The target is a protein of the polyketide cyclase / dehydrase and lipid transport family, from Austwickia.

Target sequence: MIDETFIDAPPHRLAALFRDPRNVANAWPHVQATVTRDRGVQGAVWSVSGAMTGEFEVWIEPYWDGAIVHHYVRASTAQRPAPLERAHVRRWKRFVTAVKDTLEPPRRSWSFEGGQSERPLIEPE

Starting minibinder: SEEEYAEELLRALERMIKDFEERGLDSPLVISSYNNAVGAYEALREKNDLEEVIMQLKELIDNFSGSKQVREAMDLAEELWKERNR

Predicted starting complex, target first:
Amino acid sequence: MIDETFIDAPPHRLAALFRDPRNVANAWPHVQATVTRDRGVQGAVWSVSGAMTGEFEVWIEPYWDGAIVHHYVRASTAQRPAPLERAHVRRWKRFVTAVKDTLEPPRRSWSFEGGQSERPLIEPE
Amino acid sequence: SEEEYAEELLRALERMIKDFEERGLDSPLVISSYNNAVGAYEALREKNDLEEVIMQLKELIDNFSGSKQVREAMDLAEELWKERNR
């Protein structure tokens, strides 16, 4: 497992988004990915080839009012593994964070959080 | 009042802890967040240490930002903090 991210969104919206071939291509531009197991709202498994060869998995675990999105990599590479793994993790986290930002309401801030521009009871437009 | 916010915060944390336990502690994200919730609960109940409560909640919100349960606990901690720093 390489990442777990909580997203306050319905699991079926997440499943549809992660399984859209365009979103998959954006998330994993360094491999060709083909769905080998469709788990519906629980996610999918892909066979991948290119910079890495093997399997990628996304598991969507319903949790509270949203879901935990798990990402697993069971793959090998002819390249140097450590730099490639770091780049994949960073790209995945950037992608899943963008999904979270798109689907969730703006995060409020609290008075005891640091920062010069604290306006805890006044929301910007 | 301070006492009311502290009691509400304890109840919110207790419910969150029970929800974690009922679903199972089987992933690093859940385990870390559970420990933060327990740490906050114990800090408030046993030590009345709001600084430690806030520290634990800051880590919890980093893991579960967007969650209603964590937002509720943060809101209550903010109200308690305001009462103590009026």

Nothing here is measured in a laboratory: every structure is computed, and every outcome is judged from the predicted interface.

Would you expect M16Y and R71K to help this binder engage the target? No, they are predicted to hinder it severely. In the starting binder, Met16 in helix 1 rests against target Trp64, while Arg71 in helix 4 forms a salt bridge with target Asp8 and lies against target Trp110. Lysine keeps the charge, and tyrosine replaces a flexible chain with a rigid ring. The variant cannot be placed reliably on the target, so its contacts offer no explanation.

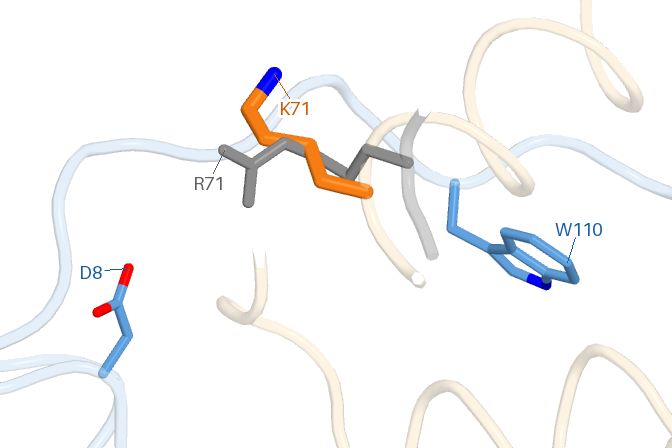
R71K is shown near target Asp8 and Trp110, with the old side chain gray, the new one orange and target residues blue. The close-ups each come from a single predicted structure, whose polar contacts are dashed; the discussion ignores those that don't recur across predictions.

What's the verdict on P28S, V30T and S67I? Very unfavourable, with much weaker predicted binding. In binder helix 2, Pro28 grazes target Met1 and Glu4, and Val30 meets target Tyr63. The binder's loop residue Ser67 sits against target Phe6 and Trp64, where a branched isoleucine may be too large. With no dependable model of the new complex, that remains a guess.

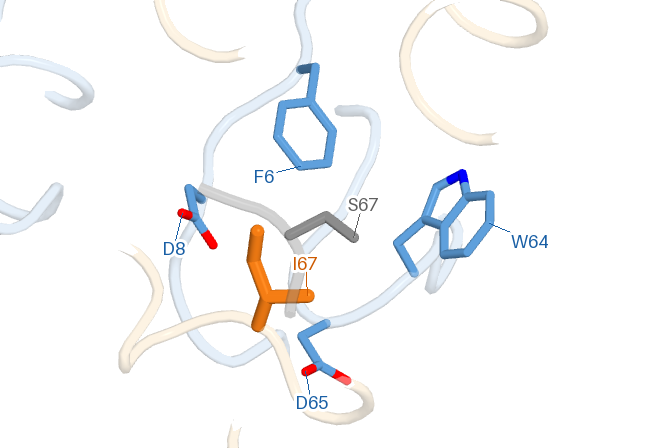
S67I is shown with target Phe6, Asp8, Trp64 and Asp65.

Do L29H, G66I and Q69M compromise binding relative to the running best? Yes, predicted binding suffers badly, and no convincing complex emerges. Binder Leu29 in helix 2 normally touches target Glu4 and Ile68, with a backbone hydrogen bond to Glu4. The binder's loop Gly66 only skims the target, and its helix 4 Gln69 leans on target Trp64. A more polar residue at 29 or a less flexible loop could each be costly.

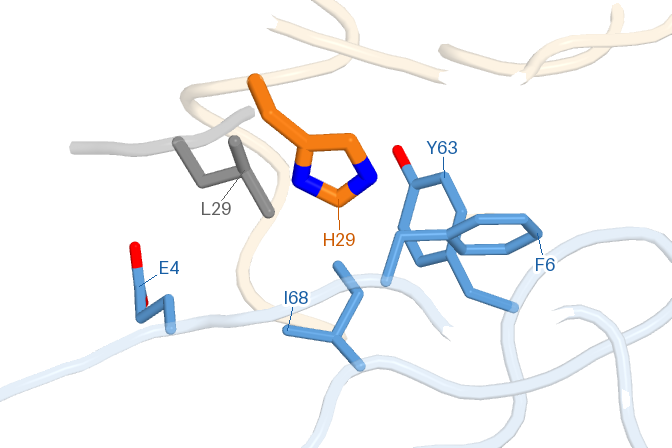
L29H is overlaid on the earlier pose, beside target Glu4, Phe6, Tyr63 and Ile68.

Might the variant with P28Y, V30L and M74I be expected to bind more poorly? Yes, far poorer binding is expected. Two mutations enlarge side chains in binder helix 2, while the third removes the helix 4 methionine that lies against target Trp110 and Phe112. Isoleucine may adapt less easily to those rings, but the variant's placement is too uncertain to tell. The starting design remains the running best.

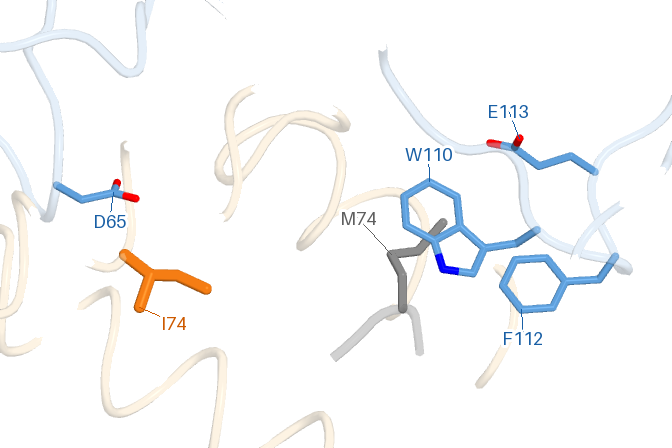
M74I is overlaid on the earlier pose, near target Trp110 and Phe112.

Could you tell me whether M55S and Q69I improve this binder's affinity? Yes, predicted affinity improves greatly, and both mutations are carried forward. Binder position 55 in helix 3 makes no lasting target contact as either residue. At binder position 69, isoleucine keeps the contact with target Trp64 but replaces a polar amide with hydrocarbon, which plausibly suits the indole ring better. Binder Asp19 also gains a backbone hydrogen bond to target Tyr63, and binder Phe64 reaches target Ile68. M55S could contribute indirectly, so the credit belongs to the pair.

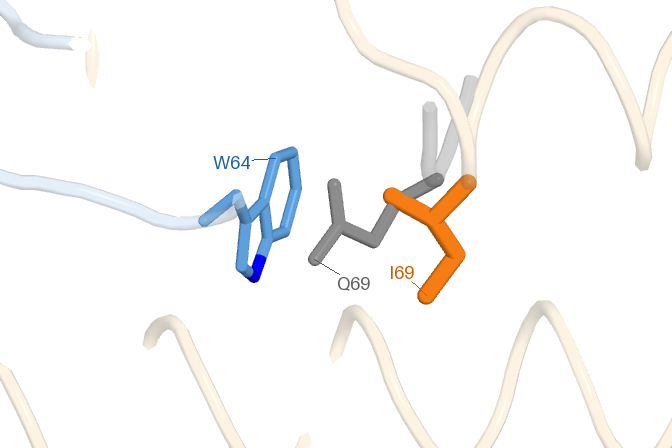
Q69I is shown against target Trp64, with the old binder overlaid on the new pose.

Do K58F, I61Y and G66R reduce the binder's affinity? Yes, modelled affinity decreases. In binder helix 3, Phe58 keeps lysine's contact with target Phe112 and adds Glu113, while Tyr61 keeps isoleucine's contact with target Trp110 and adds Arg107. Binder Arg66 reaches much further than glycine, forming a salt bridge with target Glu104 and a hydrogen bond to the backbone of target Pro105. However, it approaches the positive target Lys100, and binder Ser67 and Val70 lose touch with target Trp64. Those costs may outweigh the added contacts.

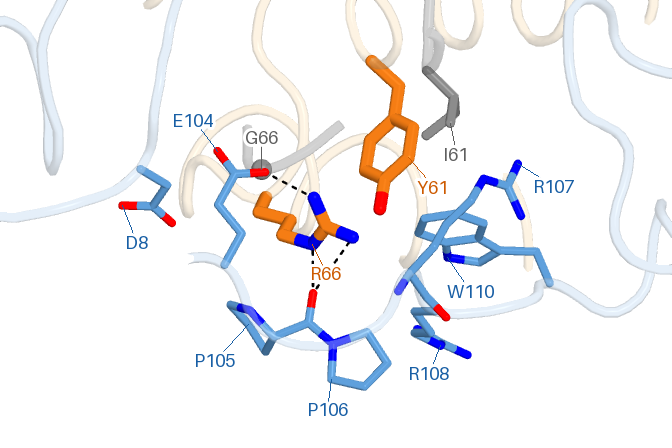
G66R and I61Y are shown with target Asp8, Glu104, Pro105, Arg107 and Trp110.

Would you expect I69Q and R71E to help the binder engage? No, predicted engagement is much worse. Binder Gln69 still touches target Trp64, though with a polar side chain again. Reversing the charge at binder position 71 switches its salt bridge from target Asp8 to target Arg108, while the Trp110 contact persists. The binder shifts, and its Glu78 loses its own bridge to Arg108. The result fits a preference for isoleucine at 69, but this step cannot separate the two mutations.

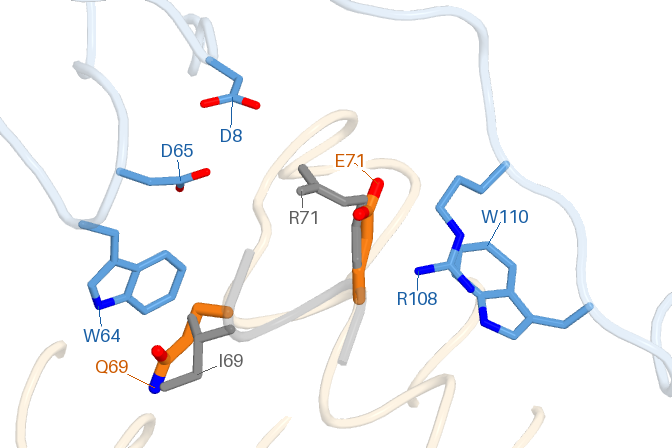
R71E and I69Q are shown with target Asp8, Trp64, Arg108 and Trp110.

What's the verdict on F64I and E78N? Strongly unfavourable, as computed binding is far weaker. The binder's loop Phe64 nestles among target Phe6, Tyr63, Trp64 and Ile68, whereas isoleucine holds no steady contact. Binder Glu78 in helix 4 pairs with target Arg108, hydrogen-bonds to Ser111 and touches Trp110 and Phe112. Its replacement, Asn78, ends up beside target Tyr63 and Trp64 as the binder moves. Altering both aromatic contact patches at once probably unseats it.

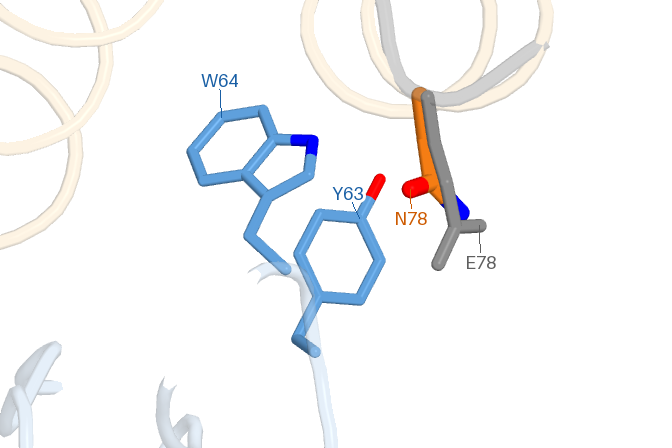
E78N is shown with target Tyr63 and Trp64, with the old binder overlaid on the new pose.

Do S67L, I69R and L80F compromise binding relative to the running best? Yes, the predicted loss is large. Binder Leu67 still meets target Phe6 and Trp64, but Arg69 hardly reaches that tryptophan, and position 80 in helix 4 stays off the interface. Hydrogen bonds to target Tyr63, Lys100 and Asp65 disappear. Extra bulk at 67 and a charge at 69 may together disturb the close fit around target Trp64.

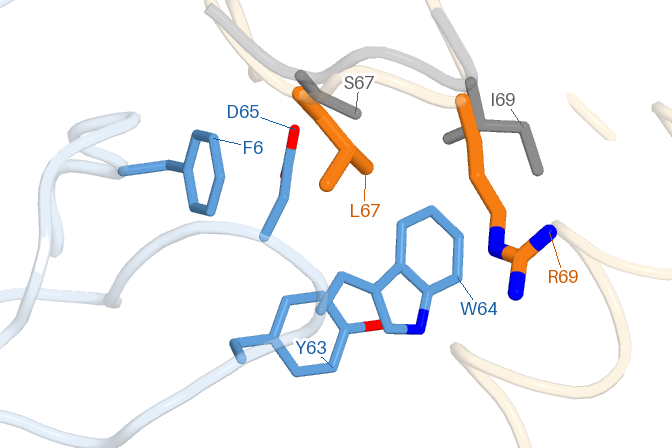
S67L and I69R are shown with target Phe6, Tyr63, Trp64 and Asp65.

Might E51T, K58Y and R84T be expected to weaken binding? Yes, much poorer binding is expected, with no trustworthy bound arrangement. Of the original binder residues, only Lys58 consistently touches the target, at Phe112. Glu51 in helix 3 and Arg84 in helix 4 both become threonine, which generally favours helices less. The binder's fold might suffer, but the contacts leave the cause open.

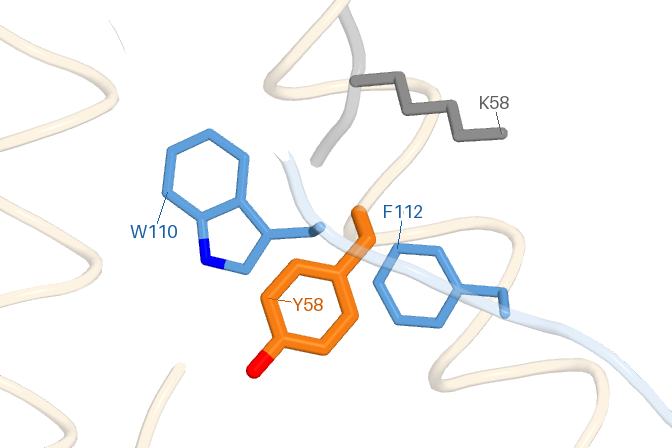
K58Y is overlaid on the earlier pose, beside target Trp110 and Phe112.

Can you say whether E7I, L44F and I54L improve affinity? No, predicted affinity drops. Binder positions 7 and 44, in helices 1 and 2, stay clear of the target. In helix 3, Leu54 touches target Phe112 as isoleucine does, but the neighbouring contacts change: binder Lys58 and Met74 lose that ring and Glu51 gains it. Binder Glu78 also trades its salt bridge with target Arg108 for a hydrogen bond to the Phe112 backbone. This patch may be sensitive to side-chain shape, though the distant mutations could also matter.

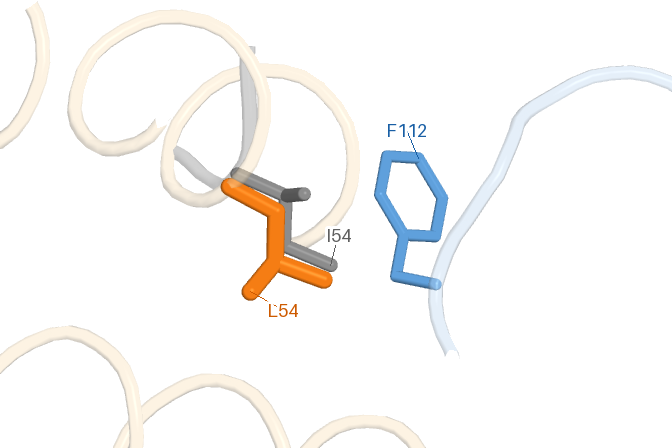
I54L is shown against target Phe112, with the old binder overlaid on the new pose.

Do L10K and R23K reduce the binder's affinity? Yes, computed affinity decreases. Both lie in binder helix 1. Lys23 preserves arginine's salt bridge with target Glu61 and its contact with target Tyr63, while position 10 has no stable target partner either way. The contacts therefore don't explain the loss. One possibility is that a charge in place of Leu10 unsettles the binder's own packing.

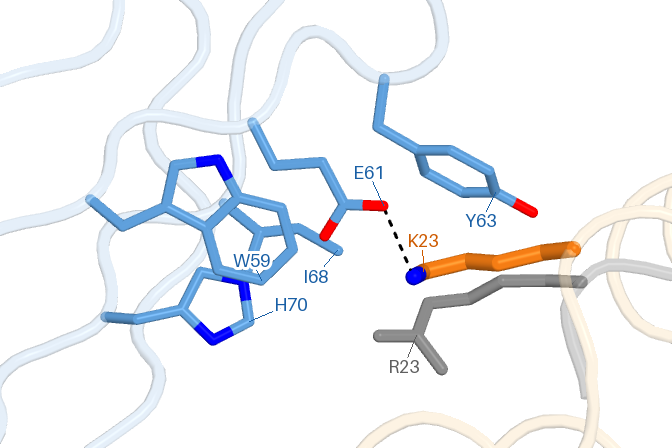
R23K is shown with target Trp59, Glu61, Tyr63, Ile68 and His70.

Would you expect E51L and E78L to help the binder engage? No, they are predicted to hinder it. Binder Leu51 gains a contact with target Phe112. Binder Leu78 keeps only target Trp110, giving up the Arg108 salt bridge, the Ser111 hydrogen bond and the Phe112 contact. The binder shifts, and its Met74 also leaves Phe112. Leucine's side chain cannot make glutamate's polar bonds, which may matter more than the added hydrophobic surface.

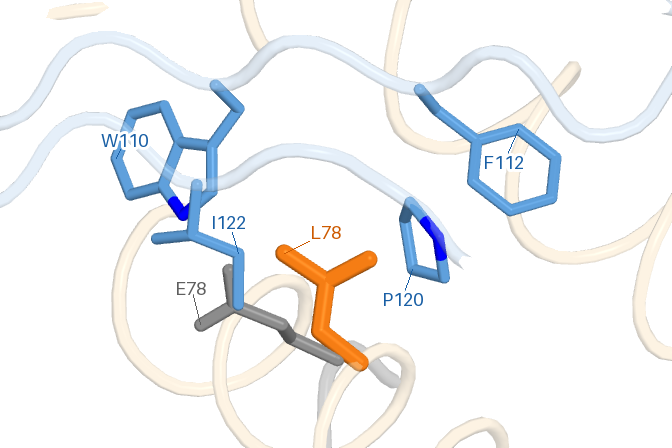
E78L is shown near target Trp110 and Phe112, with the old binder overlaid on the new pose.

What's the verdict on D49N and F64G? Unfavourable, with weaker modelled binding. Binder loop position 49 is away from the interface before and after. Binder Gly64 only brushes target Phe6 and Lys100, leaving nothing to fill phenylalanine's place among target Phe6, Tyr63, Trp64 and Ile68. The binder repositions, bringing its Leu29 against target Thr5. The missing ring is the likelier cause, although it is not tested alone.

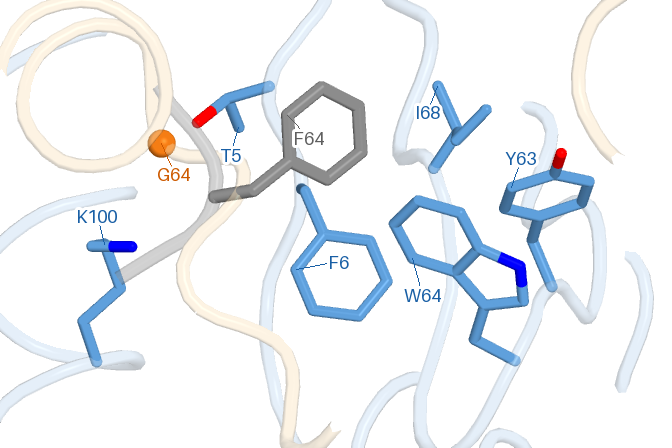
F64G is shown with target Phe6, Tyr63, Trp64, Ile68 and Lys100.

Do L50V, W81Y and N85R compromise binding relative to the running best? Yes, they are predicted to weaken it. In binder helix 4, Tyr81 retains tryptophan's contacts with target Phe112 and Glu113, including the hydrogen bond to the Glu113 backbone, but loses target Gly115. Binder position 85 remains marginal, and position 50 in helix 3 has no regular target contact. The smaller ring may cover this patch less well, or valine may support the helix less well.

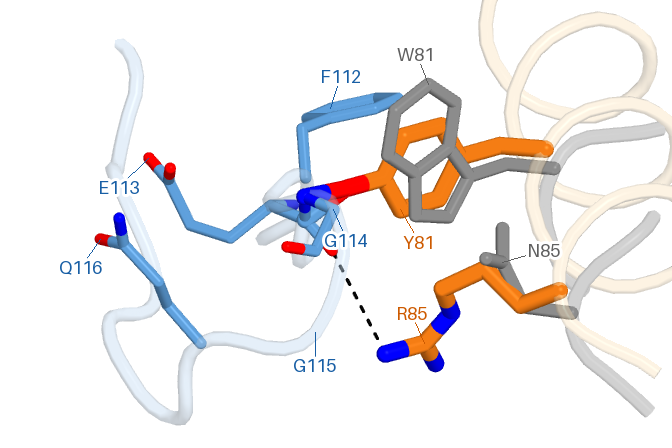
W81Y and N85R are shown along target Phe112 to Gln116, with the old binder overlaid on the new pose.

Might the variant with E2Q, V30R and I69F be expected to bind more poorly? Yes, a steep decline is expected. Binder Val30 scarcely touches target Ile68, whereas Arg30 forms salt bridges with target Glu4 and Glu61. Binder Phe69 stays against target Trp64, and position 2 in helix 1 remains outside the interface. Despite some gains elsewhere, the backbone hydrogen bonds from binder Asp19 to target Tyr63 and from binder Leu29 to target Glu4 vanish. The larger side chains may prevent a close fit, even with complementary charges.

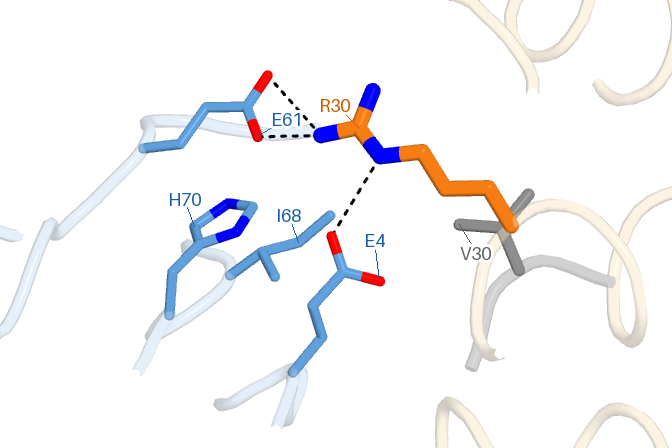
V30R is shown with target Glu4, Glu61, Ile68 and His70.

Could you tell me whether M16I, I61E and R71E improve affinity? Yes, predicted affinity improves, and all three join the running best. Binder Ile16 keeps methionine's contact with target Trp64. Binder Glu61 and Glu71 both stay against target Trp110 while forming salt bridges with target Arg107 and Arg108, respectively. Binder Asp62 also pairs with Arg107, and binder Lys68 takes over target Asp8 from the departed Arg71. These gains appear to outweigh the lost bridge from binder Glu78 to Arg108 and the nearness of binder Glu61 to the negative target Glu113. R71E fares badly alongside I69Q, so its value may depend on the mutations that accompany it.

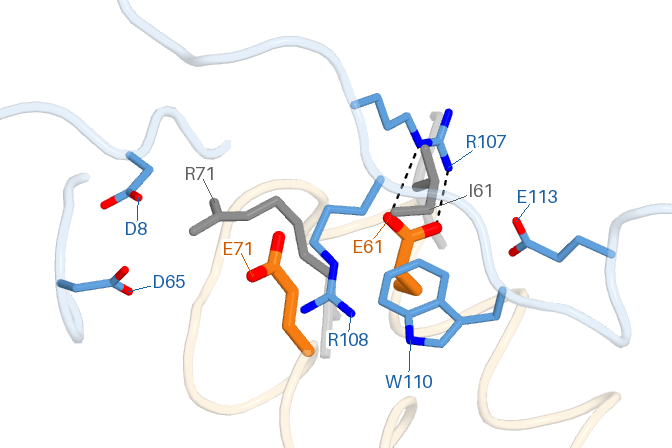
R71E and I61E are shown with target Asp8, Arg107, Arg108, Trp110 and Glu113.

The best design overall carries M16I, M55S, I61E, Q69I and R71E. Its interface is modelled with confidence, and it is predicted to bind far better than the start.

Its sequence is: SEEEYAEELLRALERIIKDFEERGLDSPLVISSYNNAVGAYEALREKNDLEEVISQLKELEDNFSGSKIVEEAMDLAEELWKERNR

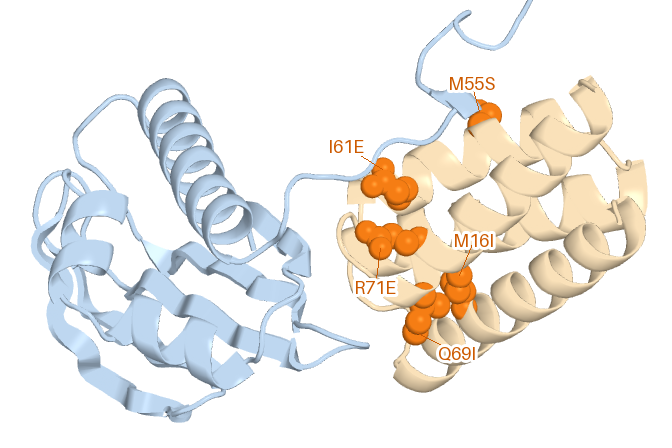
The final complex is shown with the target pale blue, the binder pale orange and side chains that differ from the start as orange spheres.

The predictions favour a binder that covers two aromatic patches, although every step combines mutations, so individual preferences are inferred. Around target Phe6, Tyr63 and Trp64, they favour phenylalanine at binder positions 20 and 64, aliphatic side chains at 16, 69 and 70, and a small serine at 67. Around target Trp110 and Phe112, binder Ile54, Met74, Trp81 and the long chain of Lys58 supply the packing.

Polar partners border these patches. The favoured design sets acidic binder residues 61, 62, 71 and 75 against target Arg107 and Arg108, and its Glu78 hydrogen-bonds to target Ser111. Binder Arg23 and Lys68 pair with target Glu61 and Asp8, respectively. The predictions discourage removing the ring at binder position 64, adding bulk at 30, 66 or 67, putting a polar or charged residue at 69, and replacing Glu78. They also caution against gaining a salt bridge at the expense of backbone hydrogen bonds or the close packing around target Trp64.